# Interface substitutions in an antibody Fv against a Cytophagales HMA domain

## The starting design

The starting design was an antibody Fv modelled against an HMA domain-containing protein from Cytophagales. Every structure and binding outcome described here was computed, and none was measured.

Target sequence: MDKQIKFKTNVKCGACVAGITPAMDNLKAKHWEVDLTSPDRILTVQGEIKPEEIKAALDRSGYKGESI

Starting design: VH: EVQLVESGGGLVKPGGSLKLSCAASGFTFSSYYMSWVRQTPEKRLEWVATINRDGSFTYYPDSVKGRFTISRDNAKNSLYLQMSSLRSEDTAMYYCAREKFYRRRYRFIDYWGQGTSVTVSS VL: EIVLTQSPALMAASPGEKVTITCSVSLSDGDSVLFWYQQKSETSPKPWIYGTSNLASGVPVRFSGSGSGTSYSLTISSMEAEDAATYYCQQSSDSPQTFGGGTKLEIK

Backbone model:
Amino acid sequence: MDKQIKFKTNVKCGACVAGITPAMDNLKAKHWEVDLTSPDRILTVQGEIKPEEIKAALDRSGYKGESI
Amino acid sequence: EVQLVESGGGLVKPGGSLKLSCAASGFTFSSYYMSWVRQTPEKRLEWVATINRDGSFTYYPDSVKGRFTISRDNAKNSLYLQMSSLRSEDTAMYYCAREKFYRRRYRFIDYWGQGTSVTVSS
Amino acid sequence: EIVLTQSPALMAASPGEKVTITCSVSLSDGDSVLFWYQQKSETSPKPWIYGTSNLASGVPVRFSGSGSGTSYSLTISSMEAEDAATYYCQQSSDSPQTFGGGTKLEIK
Repeated sequence: MDKQIKFKTNVKCGACVAGITPAMDNLKAKHWEVDLTSPDRILTVQGEIKPEEIKAALDRSGYKGESI
Repeated sequence: EVQLVESGGGLVKPGGSLKLSCAASGFTFSSYYMSWVRQTPEKRLEWVATINRDGSFTYYPDSVKGRFTISRDNAKNSLYLQMSSLRSEDTAMYYCAREKFYRRRYRFIDYWGQGTSVTVSS
Repeated sequence: EIVLTQSPALMAASPGEKVTITCSVSLSDGDSVLFWYQQKSETSPKPWIYGTSNLASGVPVRFSGSGSGTSYSLTISSMEAEDAATYYCQQSSDSPQTFGGGTKLEIK
């Protein structure tokens, strides 16, 4: 239940995180964040969300991500 | 009450190794990113290492990458910093730090430990 | 790497004076925010202001934070003796996270 899915992303700035927020909030995840101080801009998602749904949310927002 | 208590500091010669520990209590340790931040004798603060909640990712600045390893044991509520190939410029007070995210993207320190002193000198 | 430049490095203020400490950010990249820590002599730093303008728990209301882009400040509306400390700004908008050099504030 507390599974954490992690993605490497090209989300590079605070405004970029605002840009993905509508699509990410629509996933209804328990929690998510992007660590802007990580070199790979790691997106962490908690909840019963499939990796392909996360990737699609990033793609719809104009960003790229790869599940780890 | 939240507590972070560092230990393991001391005097070590250049090229030596030292392992720092941080005992956490008063909160759900596994729910937080943790970091080490050091304060030099000149009172500058320098970020040293960060580890995510489950320990799956660690991050370092270039100044310590390859020499320092951050780790955590969530069952023991403990954070560690293994330091090797120590240099005189690594002399500092080392703080264990608990971090939170502001607005899902900006990490900040919401609790600092007491610190443990490391002196690297011949 | 984002460089934070605090100004002034050292200052003194009399009780009741307004104090302003600034932190300049070498690069602003999006909707950045800043964090501030207070450190008194012989103690560890404490969270003081988070997200540019929010006071941490227990911080007196005479403190405030403001700013955007490349320019941020911490203000004390009326200096008190207990406010003598070193203040550090911090950013986490880009890798690696960095701190300012600190502003040592003394009571006159």

Binder residues carry the prefix HC (heavy chain) or LC (light chain) and are numbered sequentially along each chain, without an antibody numbering scheme.

The Fv lay across the target strand that runs from H31 to D35 and the loop that follows it. In CDR-H3, HC N-terminal residues led into a contact stretch in which HC R104 paired its backbone with target V34, HC R105 reached target G14 and V17, and HC R107 formed a salt bridge with target D35. In CDR-H2, HC R53 and HC D54 formed salt bridges with target E33 and K6, respectively. The light chain met the target at C13 to A15, T37 and R41.

## CDR-H2 and the contacts around the target loops

The binder was first changed by HC Y59F/LC D31E, and predicted binding was severely impaired. In the starting design, HC Y59 of CDR-H2 rested against target S38 and P39, while LC D31 of CDR-L1 lay against target G14 and hydrogen-bonded to the backbone of A15. The variant could not be placed reliably on the target. Loss of the tyrosine hydroxyl, lengthening of the acidic side chain, or both may have been responsible.

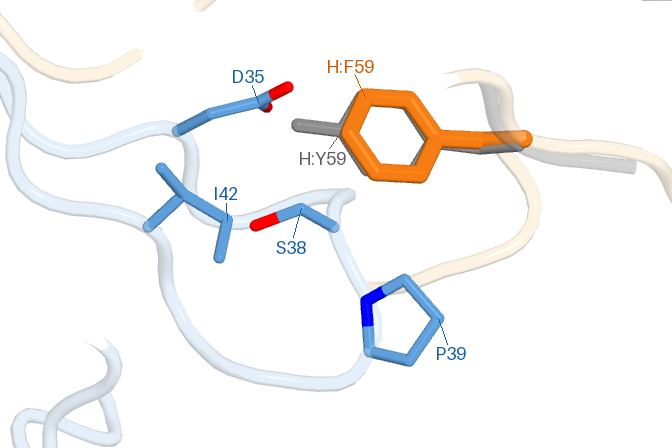
HC Y59F near target D35, S38, P39 and I42, with the old side chain in gray, the new one in orange and target residues in blue. Dashes in these pictures mark polar contacts in a single prediction; the text goes by what most predictions agree on, which may be fewer bonds.

For HC S56T, the predicted outcome was essentially no change in affinity. Serine and threonine at this CDR-H2 position both only grazed target K6, so the added methyl group appeared to have little to gain or disturb. The substitution was not kept.

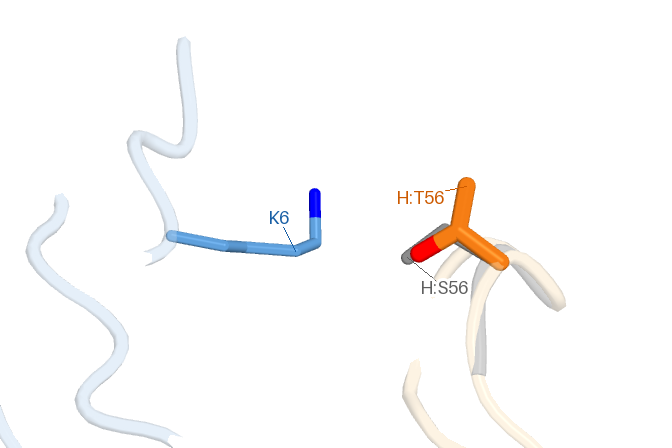
HC S56T beside target K6.

The LC S95K variant lost much of its predicted affinity. The CDR-L3 serine had sat against target T37 and hydrogen-bonded to its backbone, whereas lysine gave no dependable binding mode. A long, charged side chain probably could not be accommodated so close to the target loop.

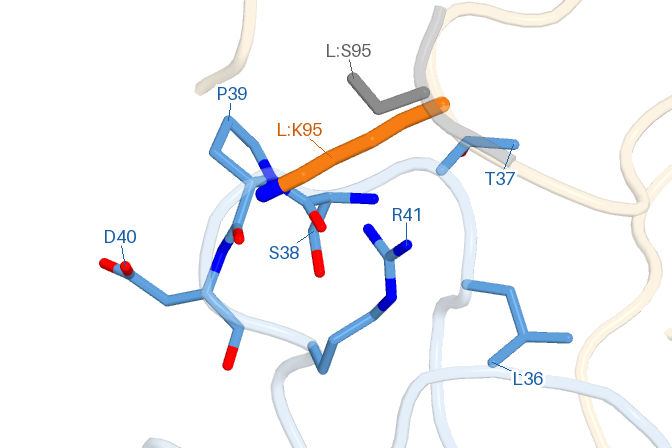
LC S95K laid onto the earlier design's pose, beside target L36 to R41.

Introducing LC D31S impaired predicted binding. The aspartate had engaged target G14 and the backbone of A15, but serine held no consistent contact. Target A15 lies at the start of a helix, where exposed backbone amides often favor a carboxylate, and the short, neutral serine may have lacked both the reach and the charge.

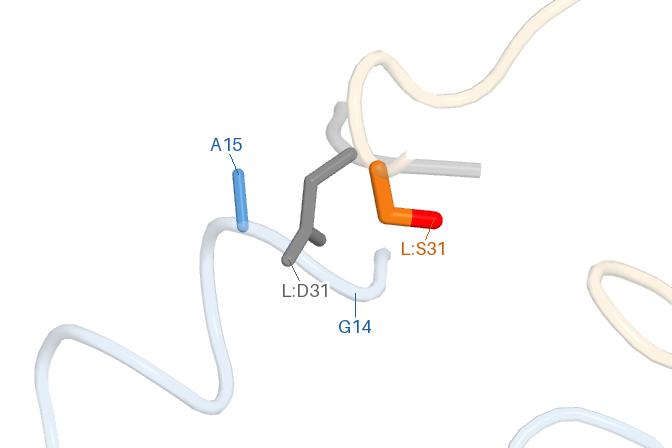
LC D31S beside target G14 and A15.

For HC N52R, the prediction was a large loss of affinity. The CDR-H2 asparagine had made only marginal contact with target K6, yet with arginine the complex was no longer well defined. That contact alone hardly explained the loss. More plausibly, a bulky cation fitted poorly beside target K6 and the neighboring HC R53.

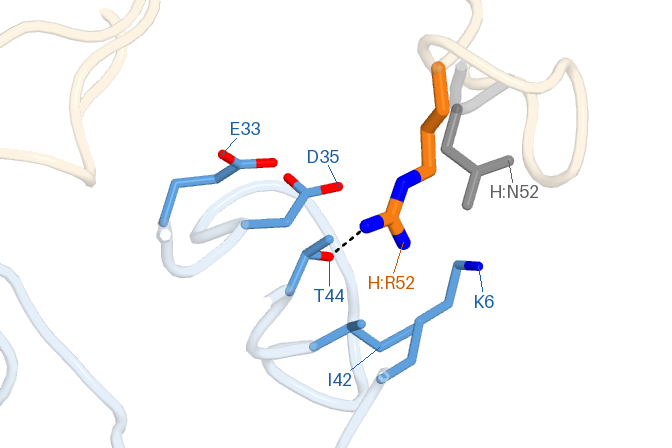
HC N52R with target K6, E33, D35, I42 and T44.

The HC R105N/LC D29T variant also suffered a large drop in predicted affinity. HC R105 had hydrogen-bonded to the backbone of target G14 and stretched along G14, V17 and L36, while LC D29 had touched target C13. No reliable complex remained. Asparagine seemed too short to span the surface that arginine covered, although the effects of the two substitutions could not be separated.

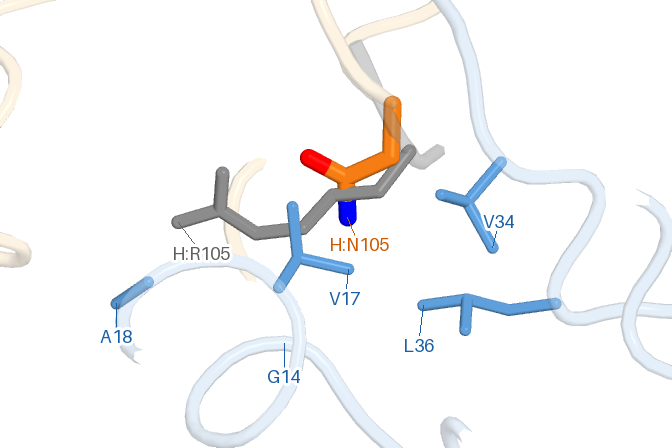
HC R105N with target G14, V17, A18, V34 and L36.

When the binder was changed by LC S92R, modelled binding weakened. Both side chains at this CDR-L3 position merely brushed target L36 and T37, so the contacts did not explain the loss. The starting design remained the running best.

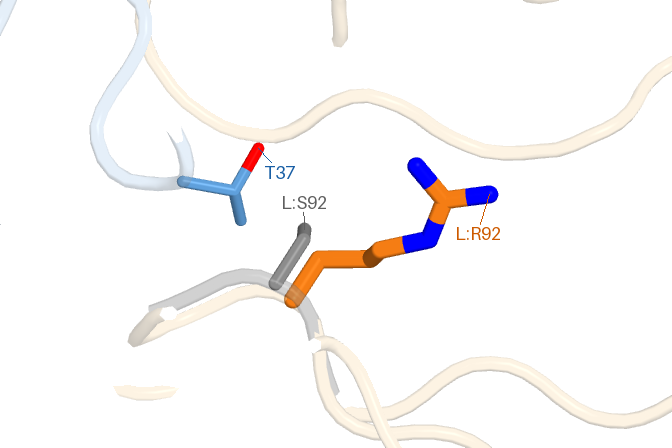
LC S92R near target T37.

For HC F57I, the predicted outcome was a gain of affinity. The CDR-H2 phenylalanine had covered target K6, I42 and I68, and isoleucine kept K6 and I42 while giving up I68. Nearby, HC R53 came to rest against target Q4, and HC Y59 gained a hydrogen bond to target D35. The smaller, branched hydrophobe may have let CDR-H2 settle more favorably on the target strands. This variant became the running best.

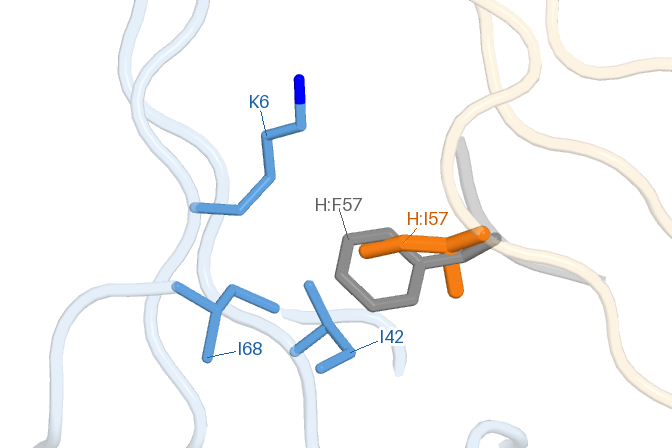
HC F57I with target K6, I42 and I68.

## CDR-H3 and its neighbors along target W32 to T37

The HC Y106L variant fell far below the running best in predicted affinity. The CDR-H3 tyrosine had lain against target L36, and with leucine the Fv found no convincing placement. Hydrophobicity alone was apparently insufficient. The broad ring or its hydroxyl may have been needed to cover L36 or to hold CDR-H3 in shape.

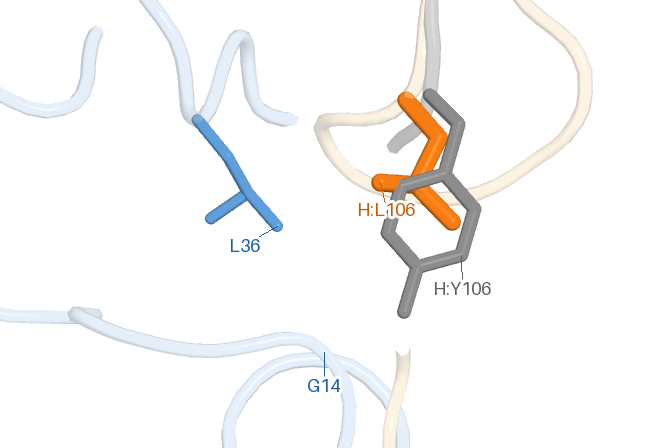
HC Y106L laid onto the earlier design's pose, near target G14 and L36.

The substitution HC R105H severely impaired predicted binding. In place of the arginine's hydrogen bond to the target G14 backbone and its contacts with V17 and L36, there was no well-defined interface. Tested without a partner substitution, this change showed that the position itself mattered. Histidine, like asparagine before it, probably lacked the length to lie along the nonpolar surface while donating a hydrogen bond.

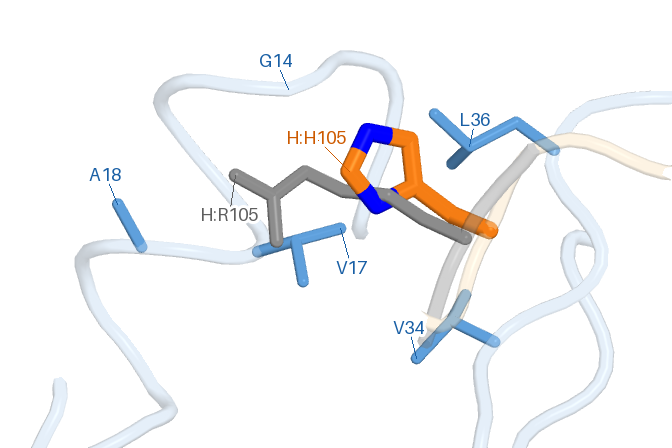
HC R105H with target G14, V17, A18, V34 and L36.

For HC Y33F/R107F, a large loss of affinity was predicted. HC Y33 of CDR-H1 had only skimmed target E33, D35 and T44 in the running best, whereas HC R107 had formed a salt bridge with D35 and a hydrogen bond to T37. The variant had no trustworthy binding mode. Setting a nonpolar ring against that polar site was the likelier cause, but neither substitution was tested alone.

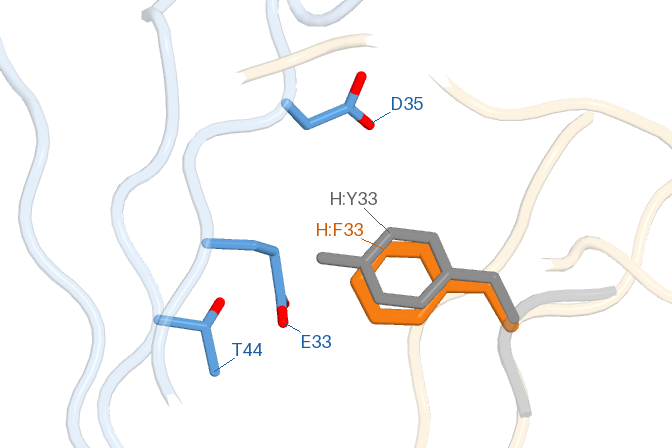
HC Y33F laid onto the earlier design's pose, near target E33, D35 and T44.

The LC S95L variant lost a great deal of predicted affinity. The serine's close, hydrogen-bonded fit against target T37 again gave way to an uncertain placement of the Fv. Because neutral leucine fared as poorly as lysine, size seemed a better explanation than charge.

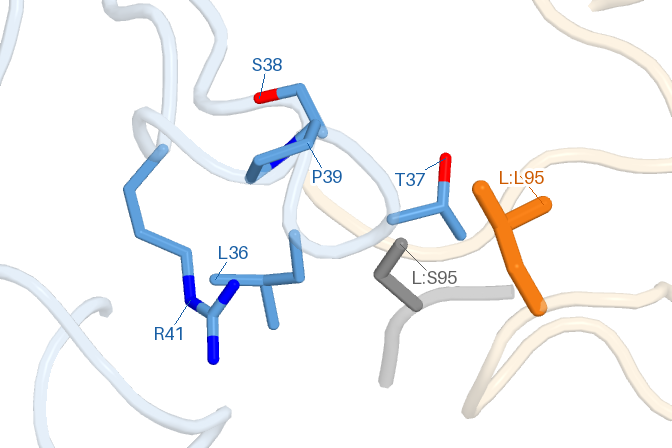
LC S95L with target L36, T37, S38, P39 and R41.

The binder was next changed by HC E99D, which enhanced predicted binding. Neither acid at the base of CDR-H3 held a persistent contact with the target, and the new interactions all arose elsewhere. HC Y33 hydrogen-bonded to target T44, LC S95 formed a backbone-to-backbone hydrogen bond with target L36, and LC Q97 met target T37. Shortening the side chain while keeping its charge may have let the surrounding loops sit closer. The substitution joined HC F57I in the running best.

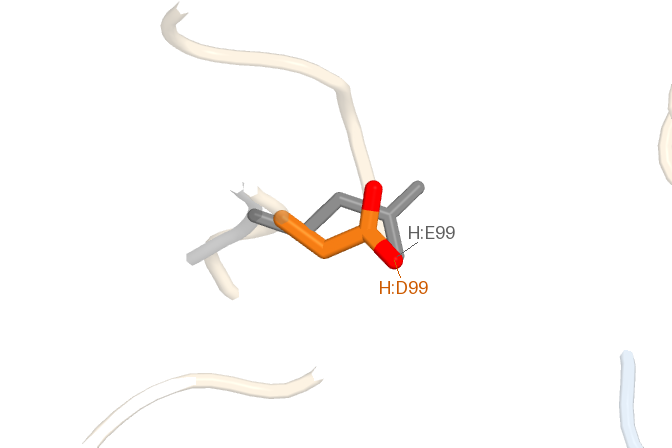
HC E99D, with no target residue near enough to be drawn.

For HC Y33H/R104N, the computed outcome was a gain of affinity. HC Y33 had by then hydrogen-bonded to target E33 and T44 and rested on D35, while histidine made only light contact with E33 and D35. HC N104 kept the arginine's backbone pairing with target V34 and its contact with W32, lost the contact with E33, and added a hydrogen bond to the W32 backbone. HC Y59 also gained a hydrogen bond to target T37.

A short amide is well suited to an exposed strand edge, which may have offset the lost tyrosine bonds, but the gain could not be assigned to either substitution. Both were carried into the running best.

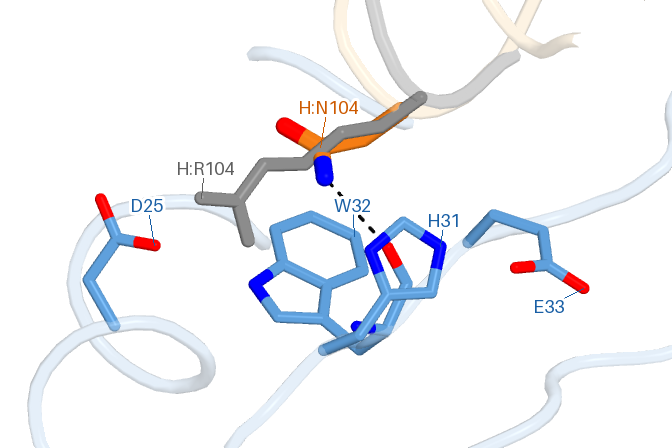
HC R104N with target D25, H31, W32 and E33.

## Positions facing target D35 to I42

The LC S95V variant roughly kept its predicted affinity. Valine preserved the backbone hydrogen bond to target L36 and still lay against T37, although the serine's hydrogen bond to the T37 backbone disappeared, as did one between HC R53 and target H31. The hydroxyl thus appeared dispensable in this background. The result fitted a size limit that admitted valine but excluded leucine and lysine, with the caveat that those were tested in earlier designs. Serine was retained.

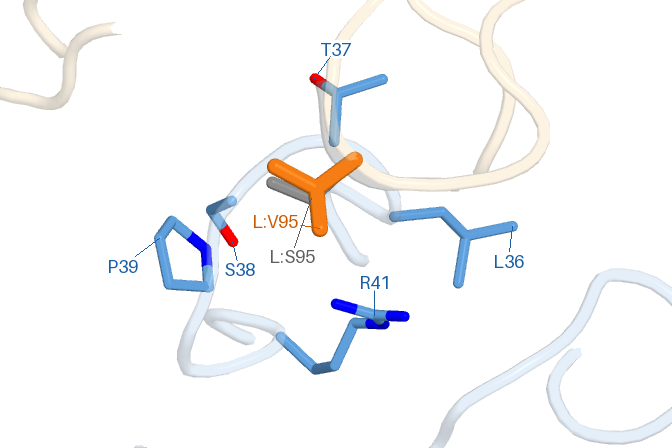
LC S95V with target L36, T37, S38, P39 and R41.

Changing the binder by HC I57F/F101Y greatly impaired predicted binding. The restored HC F57 regained target I68 alongside K6 and I42. In CDR-H3, HC Y101 stayed against target E33 and D35 and added a hydrogen bond to D35, while HC Y59 lost its hydrogen bond to target T37. These changes did not readily explain so large a loss. The reversal at HC 57 undid an earlier gain and probably contributed, but the share due to the new hydroxyl was unknown. Neither substitution was kept.

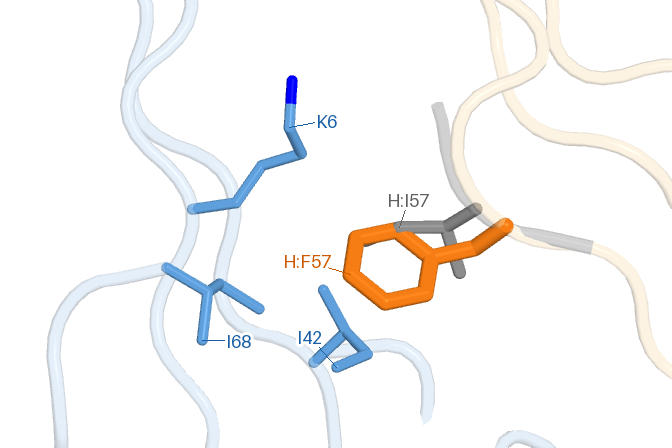
HC I57F with target K6, I42 and I68.

## The whole interface

The best design overall carried HC Y33H/F57I/E99D/R104N and an unchanged light chain. Its predicted binding was far better than that of the starting design, and its interface was modelled with confidence.

Final design: VH: EVQLVESGGGLVKPGGSLKLSCAASGFTFSSYHMSWVRQTPEKRLEWVATINRDGSITYYPDSVKGRFTISRDNAKNSLYLQMSSLRSEDTAMYYCARDKFYRNRYRFIDYWGQGTSVTVSS VL: EIVLTQSPALMAASPGEKVTITCSVSLSDGDSVLFWYQQKSETSPKPWIYGTSNLASGVPVRFSGSGSGTSYSLTISSMEAEDAATYYCQQSSDSPQTFGGGTKLEIK

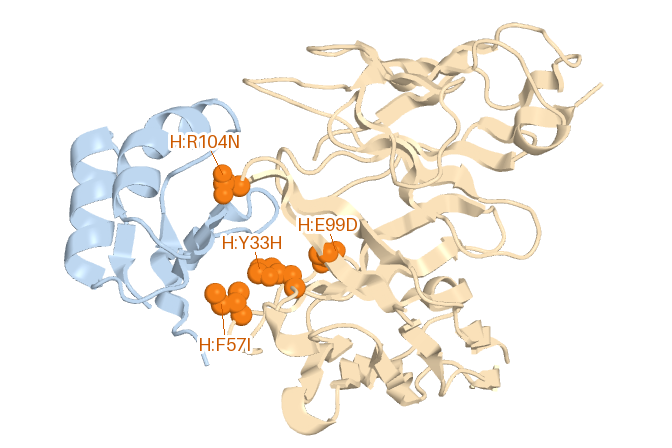
The final complex, with the target in pale blue, the binder in pale orange and the side chains that differ from the start as orange spheres.

## What the target favored in a binder

The predictions favored a CDR-H3 that followed the target from W32 to T37. HC 104 paired its backbone with target V34, and asparagine served well there alongside HC H33. HC F101 covered target E33 and D35, and HC R107 supplied the charge and hydrogen bonding for D35 and T37. Single substitutions gave clear support for a long arginine at HC 105, spanning target G14, V17, A18 and L36, and for tyrosine at HC 106.

In CDR-H2, the favored design matched charges, with HC R53 against target E33 and HC D54 against K6. It also had a compact hydrophobe at HC 57, over target K6 and I42, and a tyrosine at HC 59 that hydrogen-bonded to D35 and T37. The light chain contributed LC D31 beside target G14 and A15, LC D94 opposite R41, and a small residue at LC 95 against L36 and T37. Behind the interface, aspartate was preferred to glutamate at HC 99.

The predictions disfavored lysine or leucine at LC 95, arginine at HC 52 or LC 92, serine at LC 31, and the smaller replacements tried for HC R105 and HC Y106. Extra contacts at a substituted position were an unreliable guide: every predicted gain involved smaller side chains and came with new contacts elsewhere in the interface.